The starting design is a 116-residue nanobody modelled against a DUF3368 domain-containing protein from Oscillatoriophycideae. It lies along a target helix and the neighboring loops, touching them with its framework as well as its three binding loops, CDR1, CDR2 and CDR3.

The target sequence: MIIVSNTTPLSQLAKVGQLNLLQKLFGKIIIPQEVYNEVTTGNHRAAAVVPTAQWIEVFTIQSPAQLLQLQIQFKLDLGEAATIILAEELKANRVLIDEKLGRKLDFY

The starting binder: EVQLVESGGGLVQPGRSLTLSCAASGFTFSRATLGWYRQAPGKQRELVAAIYITWLWYADSVKGRFTISRDNAKNSIYLQMNSLRPEDTALYYCAAARSSTRAEYWGQGTQVTVSS

Here is the predicted structure of the unmutated complex.
């Protein structure tokens, strides 16, 4: 089961001390390098946990060609666009992003 | 305040070359996604070339003829257009998307007209 996540689920759960809930629910999750960079350079509680969490895997997107186009077409930040591209590259079963954006991607 | 300013458009004969420039102010390119779009009359705007860090992309219609590049010190990107054809006639836009926001930025465009 391949689960790819954006920053928001990580930051929100870390804020309430429940980041391990993702491990409990999904076992492992995958994030793009762009999400890792955002989480680890921000003032997030997740910045202390994510680098040491062996159940969070970091992947580099192989085909960043669509980044600009997705960001403009769907009004996405870089982490969101990279998450979508990585999910497509890996044939992910689920993408963890905010509810409104997730609904747009169901039609994509 | 972010501003993108294109330059270098003009009227040229088929087979000639042009270089477009786009300079940014109020915005630092270093980790942005950047590109050139074009819009011909009556057509939708299309991505022509993009650059992300060191990764380059080109539309099939311009591969081998156009080259995108950037100079981070000058906060600028360029489009070298060689072997120009009448179908390359369009208004060319510089576009940028920041890494930390959903904001997108566009220049006003520079006209390229390829005609004998």
């Amino acid at each position: 089961m391949i689960i790819v996540s954006n920053t928001t689920p990580l930051s929100q759960l870390a804020k309430v001390g429940q980041l391990n809930l993702l491990q409990k629910l999904f076992g492992k999750i995958i994030i793009p390098q762009e999400v890792y960079n955002e989480v680890t350079t921000g003032n997030h509680r997740a910045a202390a946990v994510v680098p040491t969490a062996q159940w969070i895997e970091v992947f580099t997107i192989q085909s960043p060609a669509q980044l600009l186009q997705l960001q403009i077409q769907f009004k996405l930040d870089l982490g969101e666009a990279a998450t979508i591209i990585l999910a497509e590259e890996l044939k992910a079963n689920r993408v963890l992003i905010d509810e409104k954006l997730g609904r747009k991607l169901d039609f994509y | 305040e972010v501003q993108l300013v294109e330059s270098g458009g003009g009227l040229v004969q088929p087979g000639r070359s042009l270089t477009l420039s786009c300079a940014a102010s109020g915005f630092t390119f270093s980790r942005a996604t950047l590109g050139w779009y074009r819009q011909a009359p009556g057509k939708q705007r299309e991505l022509v070339a993009a650059i992300y860090i060191t990764w380059l992309w080109y539309a099939d219609s311009v591969k081998g003829r156009f080259t995108i590049s950037r100079d981070n010190a000058k906060n600028s990107i360029y489009l070298q257009m060689n072997s120009l054809r009448p179908e390359d006639t369009a208004l060319y836009y510089c576009a940028a998307a920041r890494s930390s926001t959903r904001a997108e930025y566009w220049g006003q465009g520079t006209q390229v007209t390829v005609s004998s």

Nothing here comes from an experiment: both the structures and the effects on binding are computed. Residues are numbered sequentially along each chain, not by an antibody scheme.

The binder's T33 rests on target L67 and L68 and hydrogen bonds to target Q71, while its Y52 lies among target P64, L67 and L78 and hydrogen bonds to target E34. Binder Y37, L47, W55, W57 and W106 cover the target helix from P64 to I72. In CDR3, R102 forms a salt bridge with target E80, and E104 with target K75. Each trial alters the best design so far, called the parent, and is judged against it.

What is the net effect on binding when the parent takes R98F? A predicted loss. In CDR3, R98 hydrogen bonds to target Q71 through its backbone. Phenylalanine could in principle keep that bond, yet the variant has no dependable placement on the target. A large, oily ring may be a poor match for this part of the loop.

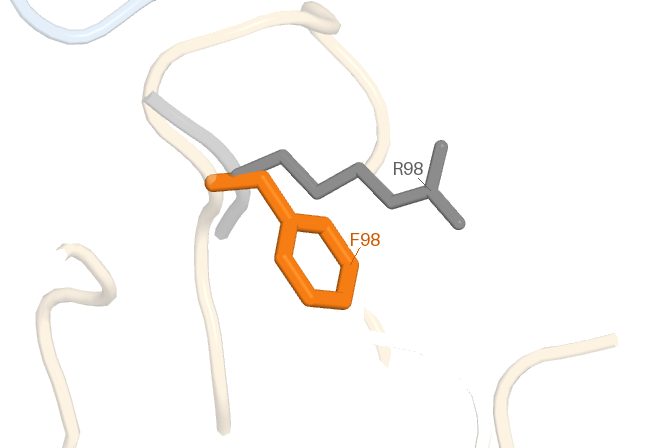
R98F, with no target residue near enough to draw; close-ups show the old side chain in gray, the new one in orange and any target residues in blue. Throughout, dashed lines are the polar contacts of just the one model drawn; some don't hold up in repeat predictions, and the text doesn't count them.

Does A96R + R98Q make the binder stickier? No, it is predicted to be less sticky. In the parent's CDR3, A96 grazes target L68 and the backbone of R98 holds target Q71. Where the variant sits is uncertain. Arginine may be too large for the space alanine occupies, but this trial cannot separate the two replacements.

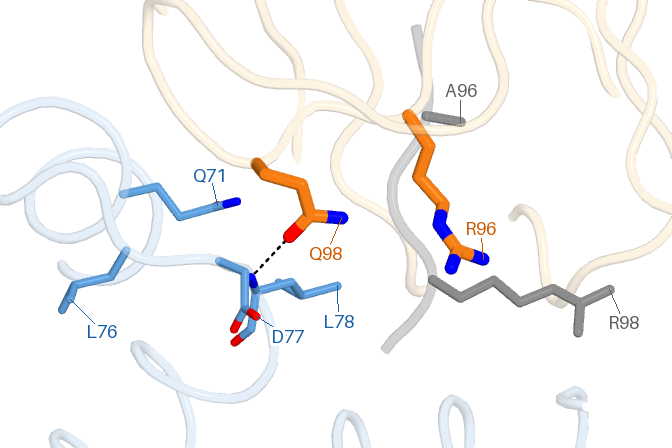
A96R + R98Q with target Q71, L76, D77 and L78, the old binder overlaid on the new pose.

Is A97V + S100A an improvement over the parent? No, it is a computed step backward. Binder A97 sits against target Q71, whereas S100, further along CDR3, has no lasting contact. The variant's contacts cannot be read reliably. A branched valine might crowd target Q71, or the loop might miss the serine hydroxyl.

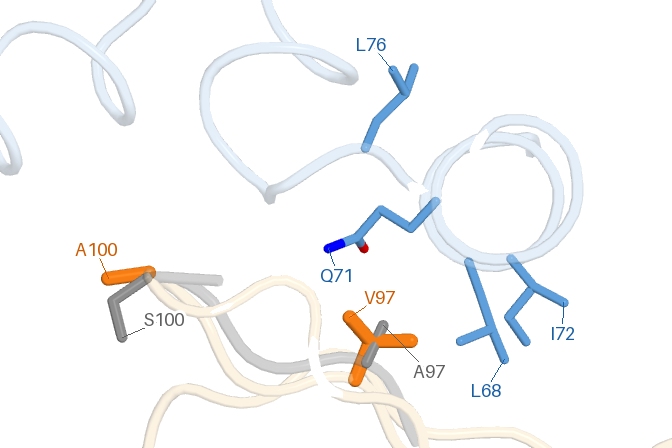
A97V + S100A with target L68, Q71, I72 and L76.

Does the L34R variant bind less well than the parent? No, it is expected to bind about as well, and the parent stays. Leucine and arginine at this CDR1 position both only brush target L68, which suggests that the side chain has little part in the interface.

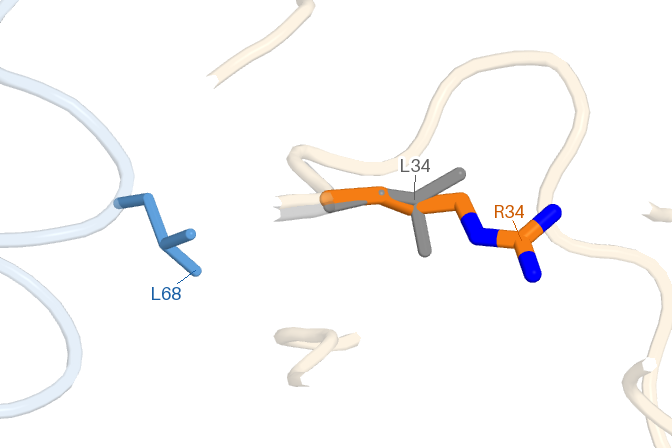
L34R beside target L68.

Is binding better after G35M, or not? It is predicted to be worse. G35, at the end of CDR1, lies just within reach of target L68, and with methionine there the binder finds no clear seat. Glycine has no side chain, so it probably leaves room for the target helix to come close.

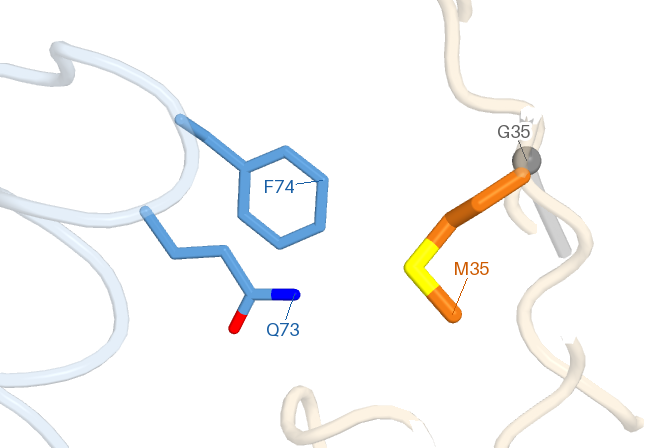
G35M with target Q73 and F74, the old binder overlaid on the new pose.

What does T33V do to binding overall? It brings a modelled net loss. T33 in CDR1 touches target L67 and L68 and hydrogen bonds to target Q71. Valine has nearly the same shape, with a methyl in place of the hydroxyl. The variant's position is uncertain, but so close a comparison points to the hydrogen bond as the missing piece.

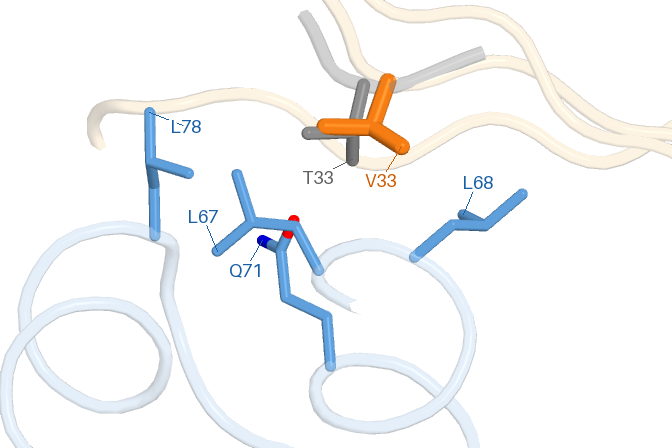
T33V with target L67, L68, Q71 and L78.

Does T33F give a stickier binder? No, a less sticky one is predicted. Phenylalanine offers more nonpolar surface to target L67 and L68, but it cannot supply threonine's hydrogen bond to target Q71 and may not fit. No trustworthy arrangement of the two proteins emerges.

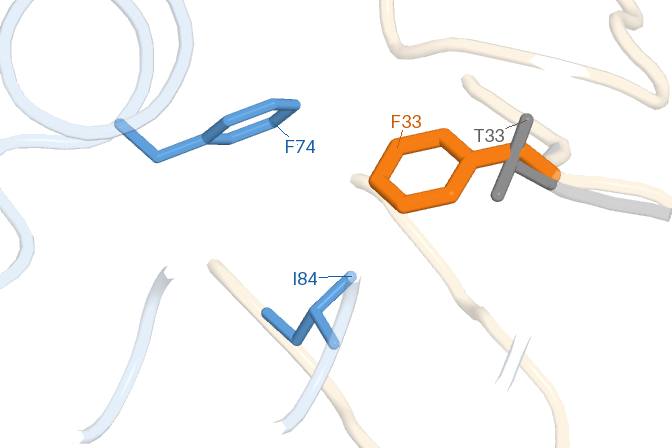
T33F with target F74 and I84, the old binder overlaid on the new pose.

Does Y52L improve on the parent? No, predicted binding takes a step backward. Y52 in CDR2 does two jobs, lying against target P64, L67 and L78 while hydrogen bonding to target E34. The leucine variant cannot be placed with assurance. Being shorter and lacking a hydroxyl, leucine probably cannot serve both the oily patch and the acid.

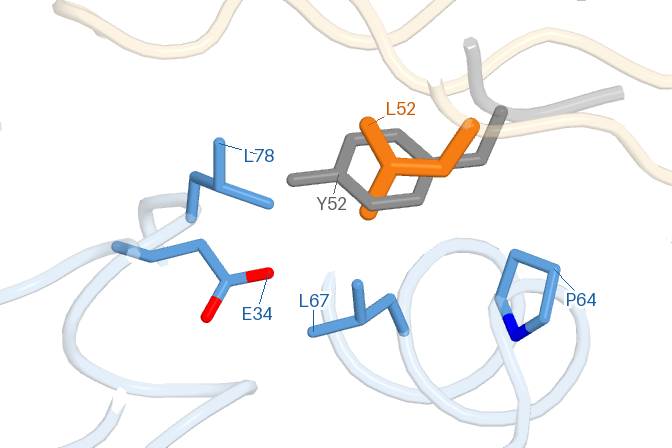
Y52L with target E34, P64, L67 and L78.

Does L56T + E104D bind less well than the parent? No, it is predicted to bind better, and it becomes the parent. In CDR2, L56 has no steady contact, while T56 lightly touches target P64. In CDR3, the shorter D104 keeps both the packing against target I72 and the salt bridge to target K75. Such similar contacts do not explain the gain, and neither replacement can be credited alone.

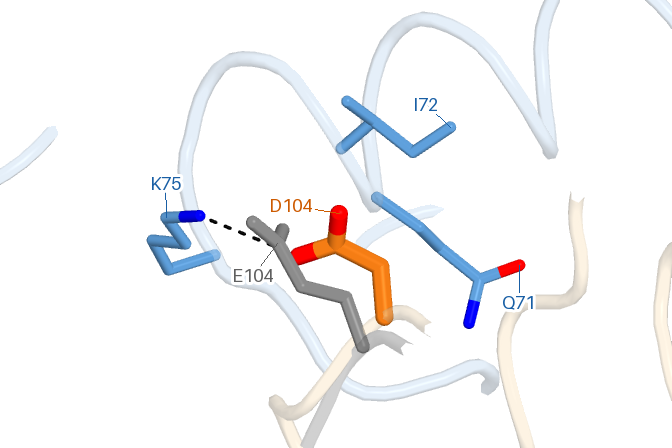
E104D with target Q71, I72 and K75.

Is binding better after T101H + R102W? No, it is computed to be worse. The parent's R102 lies along target K75, L76 and D77 and pairs with target E80, though it is also near the like charge of target K104. W102 hydrogen bonds to the backbone of target Q71 and still meets target K75 and L76, but gives up the salt bridge and the packing on target D77. Binder position 101 stays marginal, and binder D104 slips off target I72. Losing the positive charge beside two acids is a plausible cause, though it is not isolated.

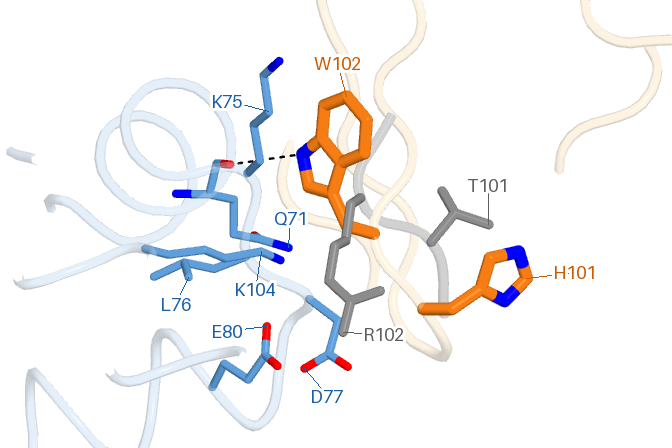
T101H + R102W with target Q71, K75, L76, D77, E80 and K104.

What is the net effect of T33V + Y52L? A large predicted loss. The pair removes the binder hydroxyls that bond to target Q71 and E34, and the variant has no well-defined position. Each replacement is unfavorable alone on the earlier parent, so their costs appear to accumulate.

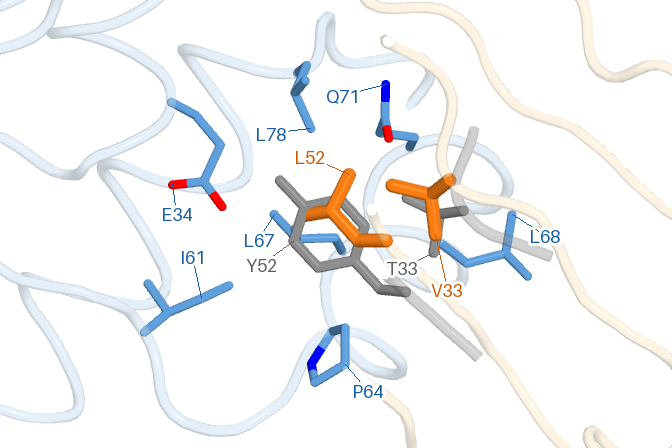
T33V + Y52L with target residues including E34, P64, L67, L68 and Q71.

Does W57Y make the binder stickier? No, it is modelled as about equally sticky and is not kept. In the parent's CDR2, W57 covers target P64 and A65, while the smaller tyrosine covers only A65. Elsewhere, binder R102 gains a salt bridge to target D98 and is no longer close to target K104. These shifts may offset one another, or either aromatic ring may suffice.

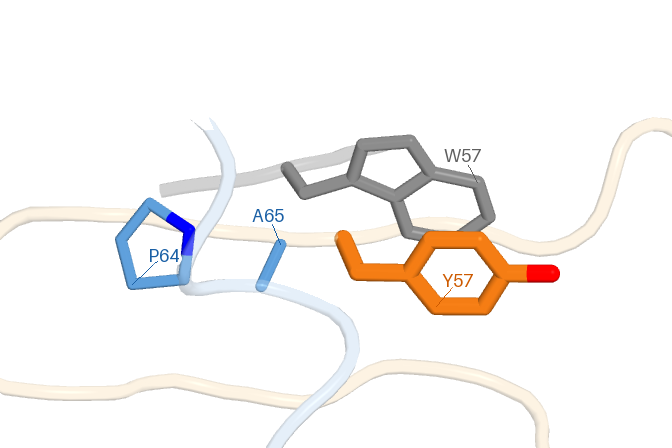
W57Y with target P64 and A65.

Is R98Q an improvement over the parent? Yes, a predicted improvement, and it is carried forward. The backbone hydrogen bond to target Q71 is present before and after, so direct contacts do not account for the gain. Shedding a positive charge may suit a loop that approaches several target lysines. The result also casts suspicion on A96R in the earlier pair, although the parent has since changed.

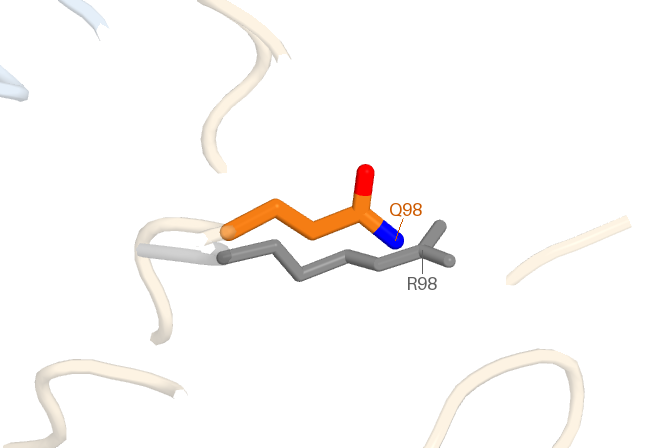
R98Q, with no target residue close enough to be drawn.

Does the G35P variant bind less well than the parent? Yes, far less well in the prediction. Glycine sits at the edge of target L68, and with proline no convincing complex is found. Proline adds bulk, restricts the backbone and removes an amide hydrogen, so it may distort the binder's strand. Like methionine, it also fills space that glycine leaves open.

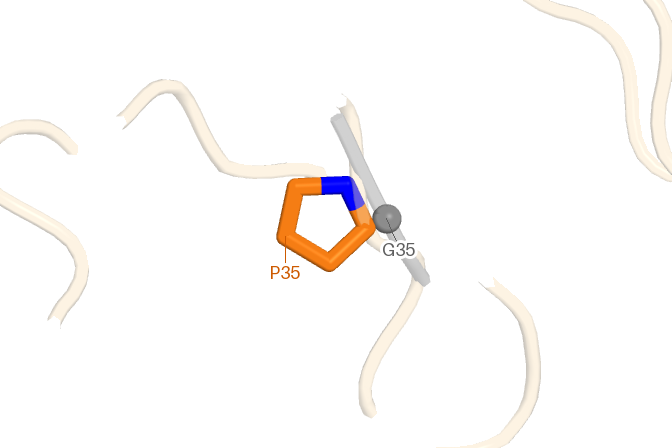
G35P, the old binder overlaid on the new pose, with no target residue in drawing range.

Is binding better after Y52L + D104A, or not? It is predicted to be much worse. Binder L52 retains target L78 but loses target P64, L67 and the hydrogen bond to E34. Binder A104 still meets target I72, without the salt bridge to target K75. Packing also disappears between binder A50 and target P64, binder W55 and target Q62, and binder R102 and target D77. Y52L is the likelier culprit given its showing alone, but the share of D104A is unknown.

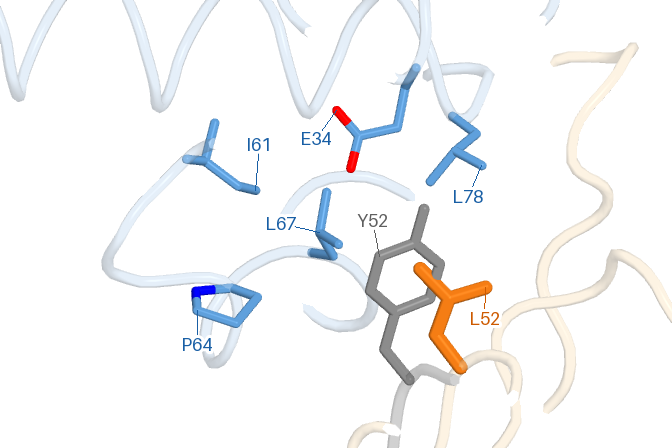
Y52L with target E34, I61, P64, L67 and L78.

What is the net effect when the parent takes D104S? A computed gain in binding, making this the new parent. Aspartate lies against target I72 and pairs with target K75, whereas serine only skims I72 and forms no salt bridge. The contacts alone do not explain the gain. One possibility is that the charge pair repays less than it costs to strip water from it, so a small neutral residue does better.

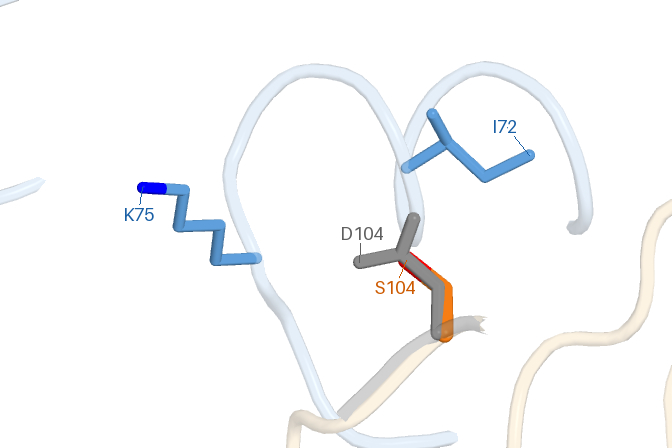
D104S with target I72 and K75.

Does T33I make the binder stickier? No, it is expected to be far less sticky. Isoleucine is branched like threonine and might seem suited to target L67 and L68, but its side chain cannot hydrogen bond to target Q71, and the variant's placement is unresolved. Valine, phenylalanine and isoleucine differ in size yet all lose, which implicates the missing hydroxyl.

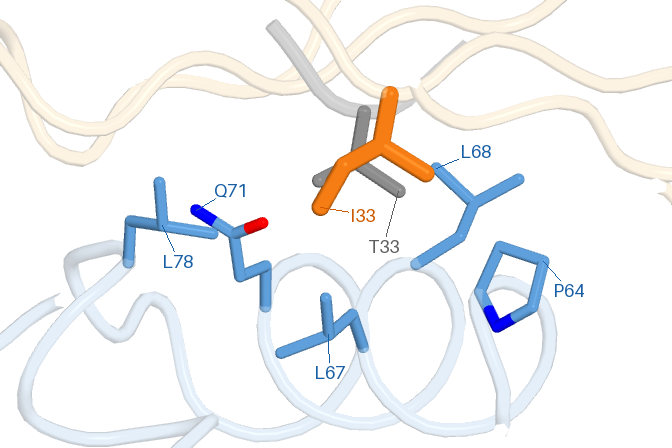
T33I with target P64, L67, L68, Q71 and L78.

Is Q98N an improvement over the parent? No, its predicted binding is on par, and glutamine stays. Asparagine keeps the backbone bond to target Q71, while the binder's neighboring S99 loses its packing and backbone hydrogen bond with target L78. Either neutral amide seems acceptable, and those S99 contacts appear dispensable here.

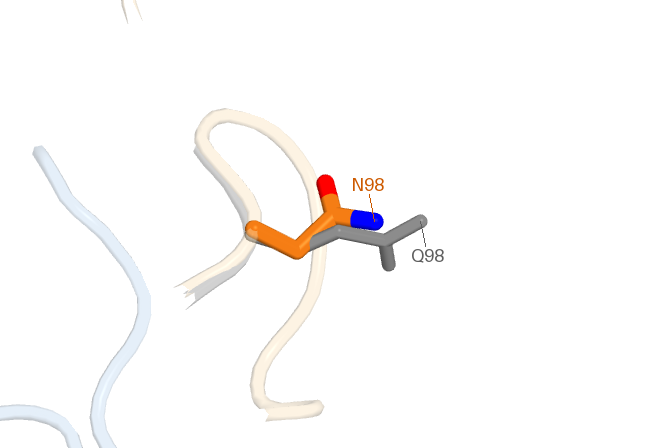
Q98N, with no target residue near enough to show.

Does G35A + R102E bind less well than the parent? Yes, it is predicted to bind far less well. Alanine adds a methyl where glycine grazes target L68, and glutamate reverses the charge that pairs with target E80. An acid might suit nearby target K100 and K104, but it would also face target D77 and E80. The variant has no reliable docking, and either replacement, or both, could be responsible.

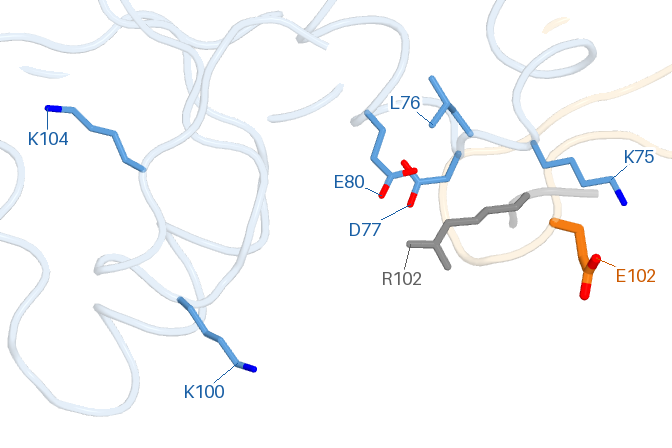
R102E with target K75, L76, D77, E80, K100 and K104.

The best design of the series carries L56T + R98Q + E104S relative to the start, with position 104 passing through aspartate. It is predicted to bind far better than the starting design, and its modelled interface is of moderate confidence.

Its sequence: EVQLVESGGGLVQPGRSLTLSCAASGFTFSRATLGWYRQAPGKQRELVAAIYITWTWYADSVKGRFTISRDNAKNSIYLQMNSLRPEDTALYYCAAAQSSTRASYWGQGTQVTVSS

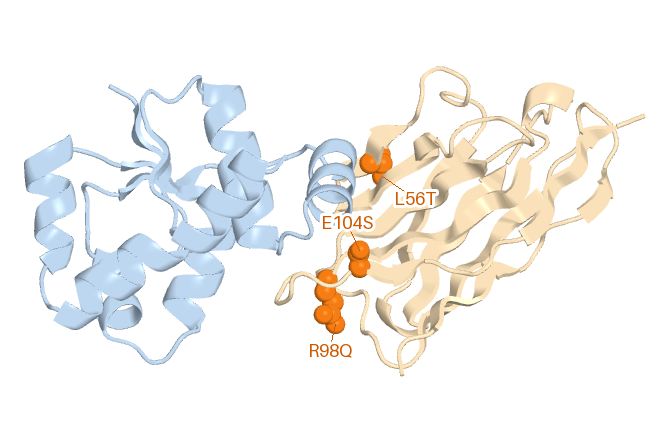
The whole final complex, with the target in pale blue, the binder in pale orange and the side chains that differ from the start as orange spheres.

For this target, the predictions favor a binder that covers the nonpolar face of the helix while meeting the polar groups beside it. The clearest preferences are threonine at binder position 33, small and able to hydrogen bond to target Q71, and tyrosine at 52, spanning target P64, L67 and L78 and bonding to target E34. Tryptophan or tyrosine serves at binder position 57. Binder Y37, L47, A50, W55 and W106 complete the modelled surface, though no trial tests them.

In CDR3, the predictions favor a neutral amide at 98, whose backbone holds target Q71, and serine over aspartate at 104, even at the price of a salt bridge. They also lean toward keeping alanine at 96 and 97 and arginine at 102, opposite target E80, although that evidence comes only from paired replacements. They argue against purely nonpolar side chains at binder position 33, leucine at 52, phenylalanine at 98, and filling the space that glycine 35 leaves beside target L68.